# Mutations in a minibinder directed at FLS2

A tryptophan stands out on a strand of the target, the LRR receptor-like serine/threonine-protein kinase FLS2 isoform X1 of Salvia splendens, amid a mixture of aromatic, small and polar side chains. A 63-residue minibinder is modelled against this surface.

Target sequence, possibly one domain of the protein: MLRLLSFYTNNLSGNIPKEIGALTNLQNLELGFNNFSGHVPRGIWNLTMLQWLSANNNKLSGNIPKEIDARINLQTLAMGFNYFSGHLPREIGNLTMLQALEFSKNMLSGNVPNEIGALTNLQSVGMSFNNLRAKGNLELDITSMVVFQKRLVLLLIYNL

Starting binder: MKRKAIADIKYRDPEGEVKKKRFTVEADEDTKDEDLYEAASKAYWDFLPDNAFSLVYFYIEIY

The two are predicted to dock like this:
């Protein structure tokens, strides 16, 4: 039973193969530092046993689907340095096991969801170099912010 | 003068132990913040696939 799949730092291009979505026992999927383009196949978002999903530093696009909340075991989600757009879905607040979240350097927009404040295990967030806003008209320079979870909650919810 | 970034991480090794590691990267003084952030990020991402079962924490400071 394949639990770990890594193509880290290869010269891979084109779309991420949708066949990876058939690997239902995957716990770790590492696709970072390649030339993958297009959207993340929907089947990957259905891999419910994932604890680690990384595809940072590619040419991926599209939005982060609300169905991400089916990844209840996810501890690490890293999709930084891509062309993801749209809003962070509020359903990211259902990823209660999440410890590290990296979406820096994308084209994400809209408000950071208040639901992130419910993530009691979250220790690190990278959302720098996007077009995101904090609620309460706070125009943060989030370039250098990696916030501890309590500070993130206070900053985002209470406009600190 | 050179610019630098420091990345501090915690990761879980294959034995299940949480470990800490620091990475320092340097760049030319006119390097943009996002490029320096990317360089620091790449430093620990180069390390993680061979050493870690999960990434628990990351923090990047840019100078």
């Amino acid at each position: 039973m394949l639990r770990l799949l890594s193509f880290y730092t290869n010269n891979l291009s084109g779309n991420i193969p949708k066949e990876i979505g058939a690997l239902t026992n995957l716990q770790n999927l590492e696709l970072g530092f390649n030339n993958f383009s297009g959207h993340v196949p929907r089947g990957i978002w259905n891999l419910t046993m994932l604890q680690w999903l990384s595809a940072n530093n590619n040419k991926l696009s599209g939005n982060i689907p609300k169905e991400i909340d089916a990844r209840i075991n996810l501890q690490t989600l890293a999709m930084g340095f891509n062309y993801f757009s749209g809003h962070l879905p509020r359903e990211i607040g259902n990823l209660t096991m999440l410890q590290a979240l990296e979406f820096s350097k994308n084209m994400l927009s809209g408000n950071v969801p208040n639901e992130i404040g419910a993530l009691t295990n979250l220790q690190s967030v990278g959302m720098s170099f996007n077009n995101l806003r904090a609620k309460g008209n706070l125009e943060l320079d989030i370039t250098s912010m990696v916030v501890f979870q309590k500070r993130l909650v206070l900053l985002l919810i209470y406009n600190l | 003068m050179k610019r630098k970034a420091i990345a501090d991480i915690k990761y879980r090794d294959p034995e299940g132990e949480v470990k800490k590691k620091r990475f320092t990267v340097e760049a030319d003084e006119d390097t943009k913040d996002e490029d320096l952030y990317e360089a620091a990020s790449k430093a620990y991402w180069d390390f993680l696939p061979d050493n870690a079962f999960s990434l628990v924490y990351f923090y990047i400071e840019i100078y």

All structures and outcomes here are computed predictions, not measurements. The binder's first helix lies across that tryptophan, target W52, and spans target Y8 to F129, while its third strand runs past target T76, A100 and S124. Each step mutates the working design, meaning the best binder so far.

## Step 1: W to Q at position 45, L to H at position 55

Binder W45 nestles among target Y8, F33, W52 and their neighbours, and binder L55 rests on target W52, T76 and A100. These mutations yield a binder predicted to be looser, and are dropped. The variant has no reliable placement. Lost nonpolar packing is a plausible cause, though neither mutation can be singled out.

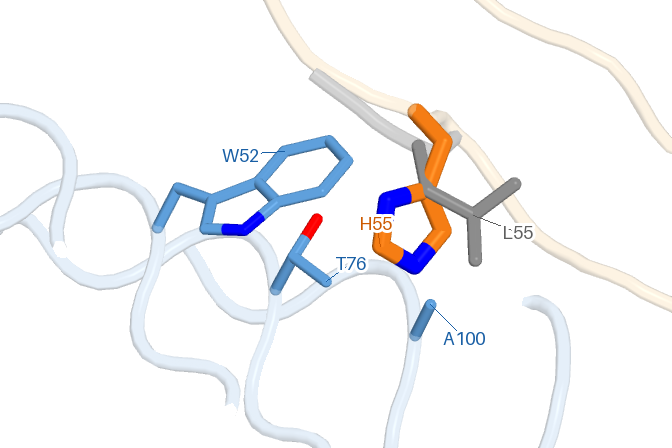
L to H at position 55, overlaid on the earlier pose, with the old side chain gray, the new one orange and target W52, T76 and A100 blue. Throughout, dashed lines are the polar contacts of just the one model drawn; the text counts only contacts that most of the models share.

## Step 2: E to Q at position 38, D to K at position 50

On the helix, E38 hydrogen-bonds to target N57 and touches target F81; D50 has no steady partner. Carrying both mutations, the binder forms a stronger predicted interaction and becomes the working design. Q38 keeps the same contacts and K50 remains free. Elsewhere, binder Y57 gains a hydrogen bond to target Q149, and binder L55 leaves target W52. Reduced negative charge may help, but the local contacts do not explain the gain.

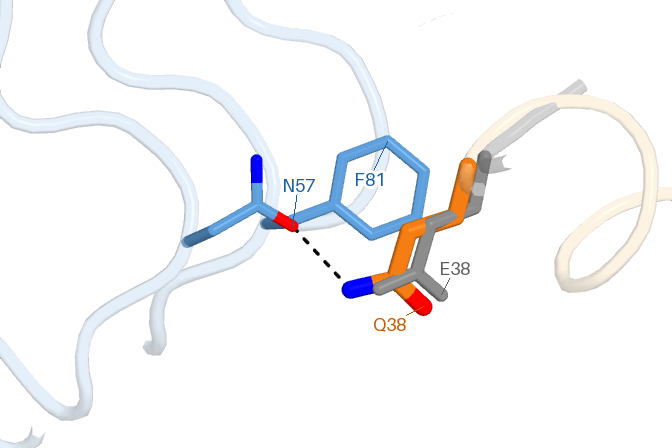
E to Q at position 38, beside target N57 and F81.

## Step 3: F to Y at position 53

F53, on the binder's third strand, only grazes target N28, Q51 and W52. With tyrosine present, the hold is expected to stay about the same, and F53 is retained. Y53 is similarly peripheral, so its hydroxyl probably adds little.

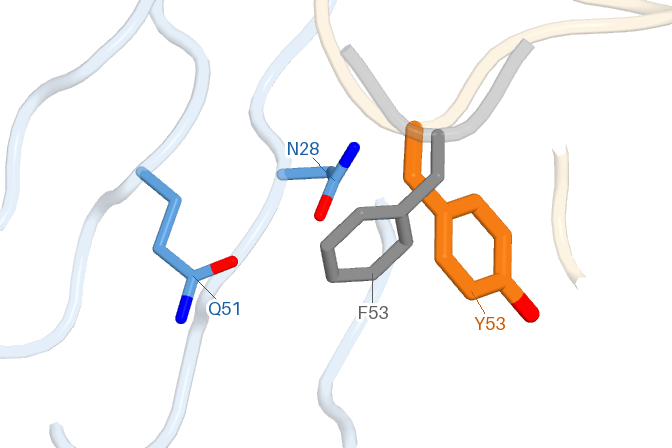
F to Y at position 53, near target N28 and Q51.

## Step 4: R to Y at position 12, F to Y at position 58

Binder R12, on the first strand, brushes target Q99. Binder F58, on the third, covers target A100 to E102, S124 to G126, and V147. The pair yields a far looser binder in the model and is discarded. No dependable pose emerges; burying a hydroxyl at 58 may be costly, although position 12 could contribute.

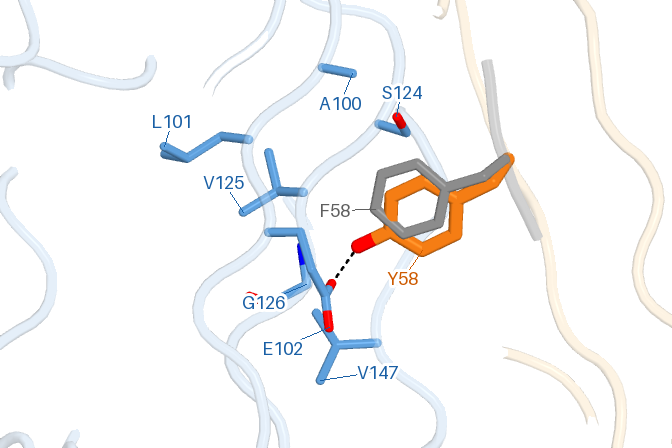
F to Y at position 58, over target A100, E102, S124 and G126.

## Step 5: D to E at position 33, L to T at position 55

Binder D33, on the helix, touches target F129. Binder L55 meets target A100 and has a backbone hydrogen bond with target T76. Carrying these mutations, the binder interacts much more weakly by prediction, so neither is kept. Its position is uncertain. Threonine may be too short and polar to replace leucine, but its effect is not isolated.

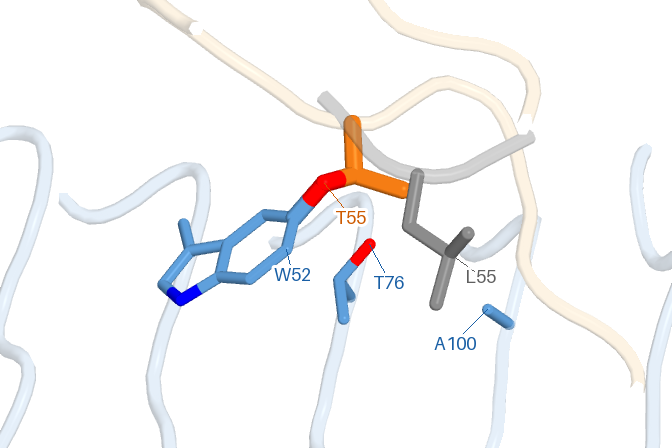
L to T at position 55, with target W52, T76 and A100.

## Step 6: W to Y at position 45, F to T at position 58

Binder W45 contacts target Y8, F33, W52, S54, N56 and A78, while binder F58 fills the patch around target G126. With both replaced, the predicted hold loosens greatly, and the working design stands. The model cannot place the variant securely, perhaps because two broad aromatic contacts shrink at once.

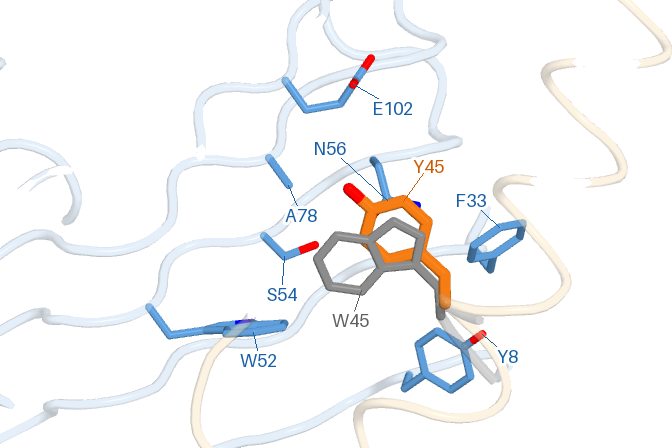
W to Y at position 45, among target Y8, F33, W52 and A78.

## Step 7: K to F at position 10, V to L at position 56

On the binder's strands, K10 has no lasting target contact and V56 leans on target Q99. The mutations yield a looser computed binder and are set aside. Without a trustworthy pose, the contacts offer no explanation.

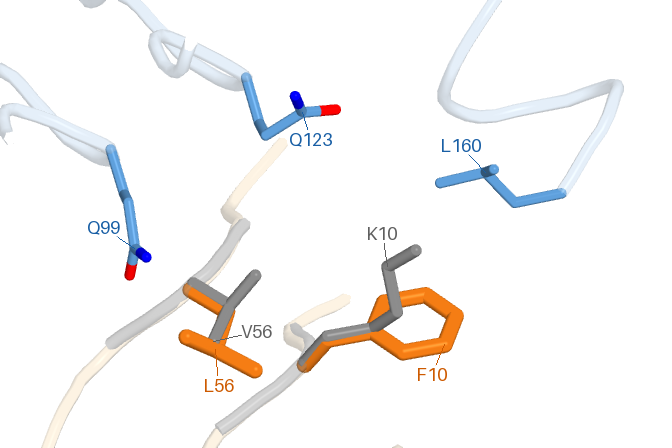
V to L at position 56 and K to F at position 10, near target Q99, Q123 and L160.

## Step 8: Y to W at position 37

Y37, on the binder's helix, packs against target F81, F129, V146 and V147, and hydrogen-bonds to target E102 and S104. Carrying tryptophan, the binder forms a weaker predicted interaction, so tyrosine stays. The new contacts are unresolved, but the bulkier ring lacks a hydroxyl and probably cannot reproduce those bonds.

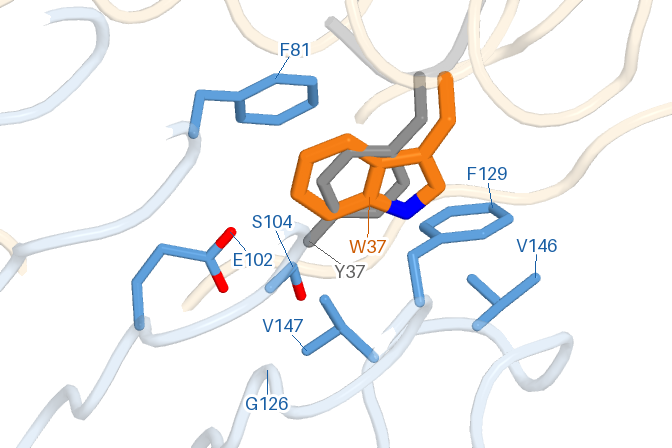
Y to W at position 37, among target F81, E102, S104 and F129.

## Step 9: Y to R at position 37

The same tyrosine joins ring packing on target F81 and F129 to polar bonding. With arginine there, the hold is predicted to loosen sharply, and the mutation is rejected. No settled arrangement appears. Arginine could in principle pair with target E102, so the result suggests that charge cannot replace the fit of a ring and hydroxyl.

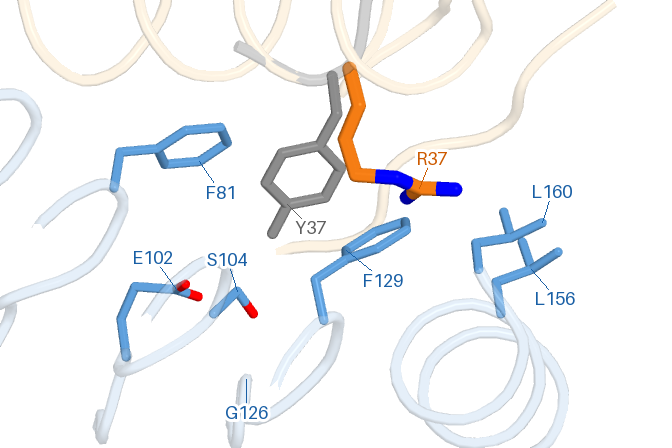
Y to R at position 37, with target F81, E102, S104 and F129.

## Step 10: L to I at position 48

Binder L48 extends from the helix onto target W52. Isoleucine yields a binder modelled as looser and is not adopted. The pose is doubtful. Since the two residues are isomers, shape is the likely issue: branching near the backbone may suit the tryptophan contact or the helix less well.

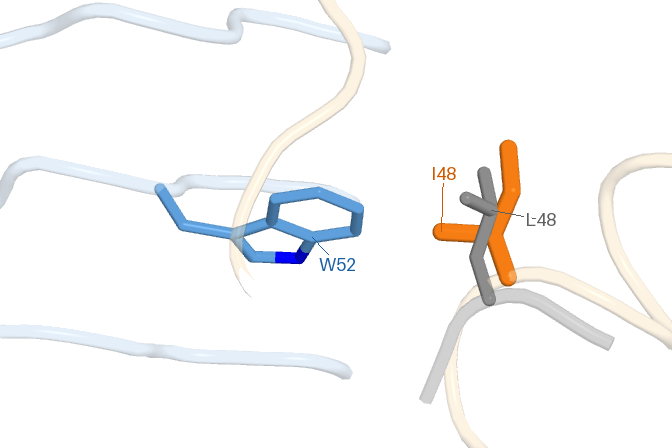
L to I at position 48, against target W52.

## Step 11: L to V at position 55

Binder L55 lies by target T76 and A100. Carrying valine alone, the binder forms a weaker computed interaction, and leucine remains. The variant is not placed with confidence. Valine, like threonine, may lack reach, while histidine is more polar; all three results fit a preference for leucine's length and hydrophobicity.

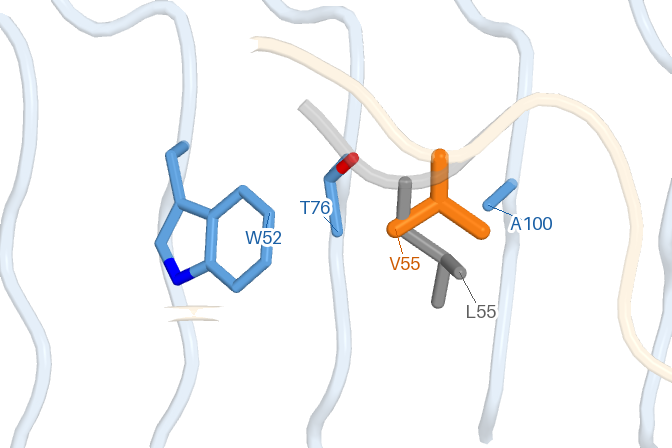
L to V at position 55, near target W52, T76 and A100.

## Step 12: F to M at position 58

Binder F58 spreads over the target strands bearing A100 and G126. Provided methionine is present, the hold is expected to loosen, so F58 is kept. The new geometry is unclear. Together with the tyrosine and threonine variants, this suggests that the patch prefers a flat, wholly nonpolar ring.

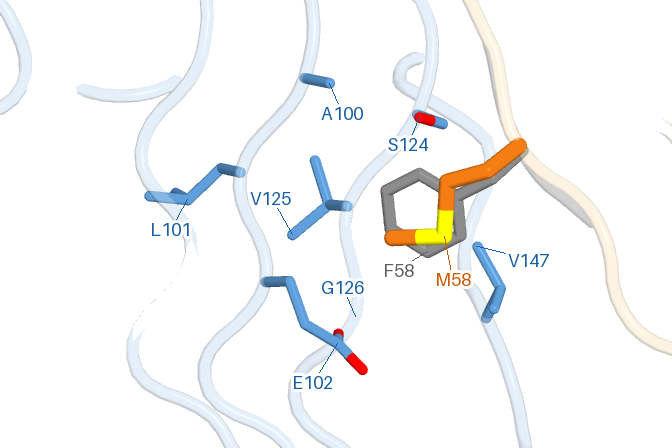
F to M at position 58, over target A100, E102, S124 and G126.

## Step 13: E to K at position 34, F to S at position 53

E34, on the binder's helix, touches target K105 and F129, while binder F53 skims target N28, Q51 and W52. These mutations yield a looser predicted binder and are dropped. K34 retains target F129 but loses K105, and S53 remains marginal. Repulsion between the lysines is plausible, though serine may share responsibility.

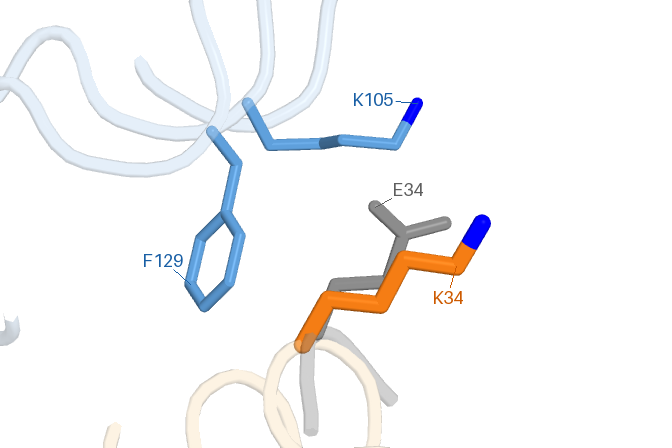
E to K at position 34, beside target K105 and F129.

## Step 14: P to V at position 49

P49, late in the binder's helix, sits against target Y8 and E30. Carrying valine, the binder forms a far stronger predicted interaction and becomes the working design. V49 keeps both partners. Binder W45 loses its backbone hydrogen bond with target Y8 and its contact with target N56, and binder V56 leaves target Q99. These losses do not explain the gain. Valine restores the backbone NH that proline lacks, which may steady the helix.

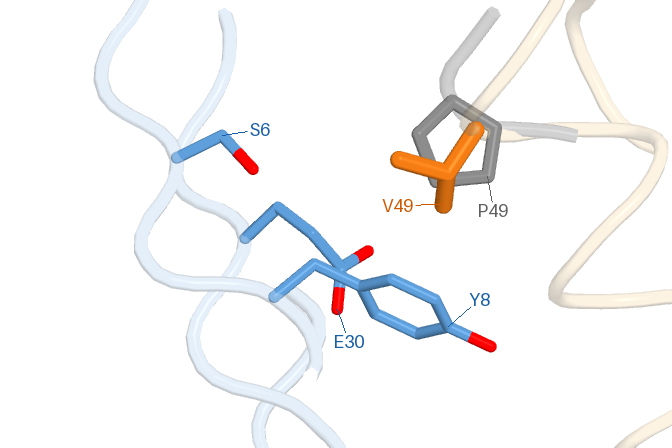
P to V at position 49, near target S6, Y8 and E30.

## Step 15: L to R at position 48, I to M at position 62

Binder L48 still rests on target W52, and I62, on the third strand, has no consistent partner. With both mutations present, the modelled hold loosens greatly, and neither is retained. No credible pose results. As with isoleucine, a disturbed fit against target W52 is a reasonable inference, but position 62 cannot be excluded.

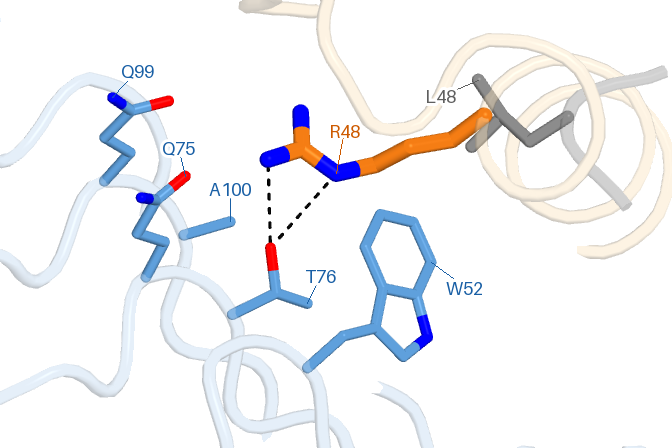
L to R at position 48, with target W52, Q75, T76, Q99 and A100.

## Step 16: P to L at position 14, Y to E at position 59

Binder P14 occupies a loop without steady target contact, and Y59, on the third strand, touches target F148. The pair yields a binder predicted to be tighter and is carried forward. L14 stays unengaged, while E59 hydrogen-bonds to target Q149. Binder K10 gains a hydrogen bond to target Q123, binder Y37 and V56 regain target V146 and Q99 respectively, and binder E34 loses a salt bridge to target K105. The new polar bonds may account for the gain, though the two mutations are not separated.

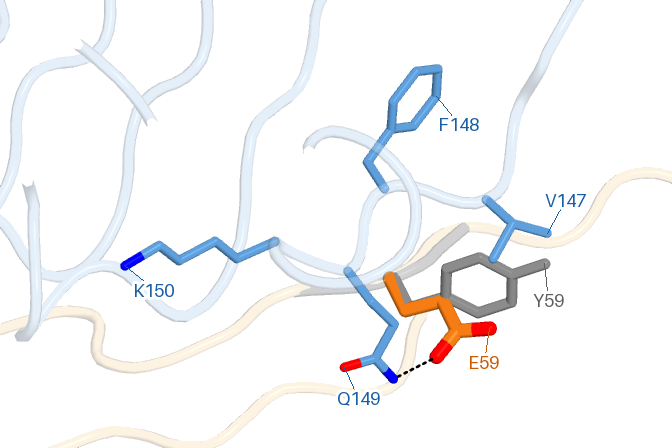
Y to E at position 59, beside target V147, F148, Q149 and K150.

## The final design and the target's preferences

The best design overall combines steps 2, 14 and 16, and so carries L14, Q38, V49, K50 and E59. Its interface is confidently modelled, and its predicted binding is far better than that of the start.

Final binder: MKRKAIADIKYRDLEGEVKKKRFTVEADEDTKDEDLYQAASKAYWDFLVKNAFSLVYFEIEIY

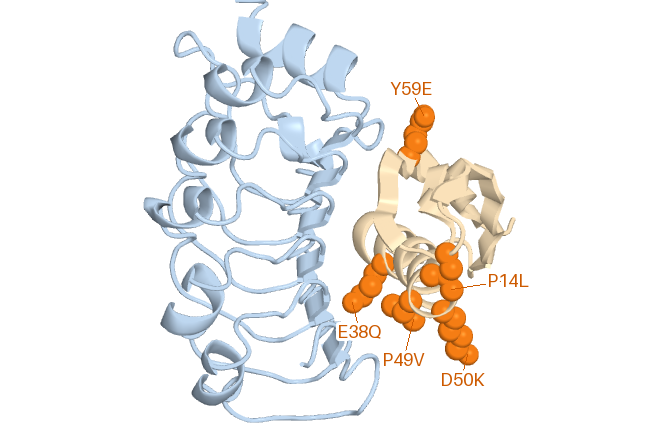
The final complex, with the target pale blue, the binder pale orange and side chains that differ from the start as orange spheres.

The predictions favor a binder with tyrosine at 37, bonding to target E102 and S104, and phenylalanine at 58, over target A100 and G126. They favor leucine at 48 against target W52 and at 55 beside target T76 and A100. Tryptophan at 45 also appears central, although it is only ever mutated alongside another residue. At 49, facing target Y8 and E30, valine is strongly preferred to proline.

Around this core, the favored design offers Q38 to target N57 and E59 to target Q149, each introduced with a second mutation, and keeps E34 rather than a lysine near target K105. Within the core, the predictions argue against adding charge, shrinking side chains or altering their shape, since even conservative replacements at 37, 48, 55 and 58 weaken computed binding.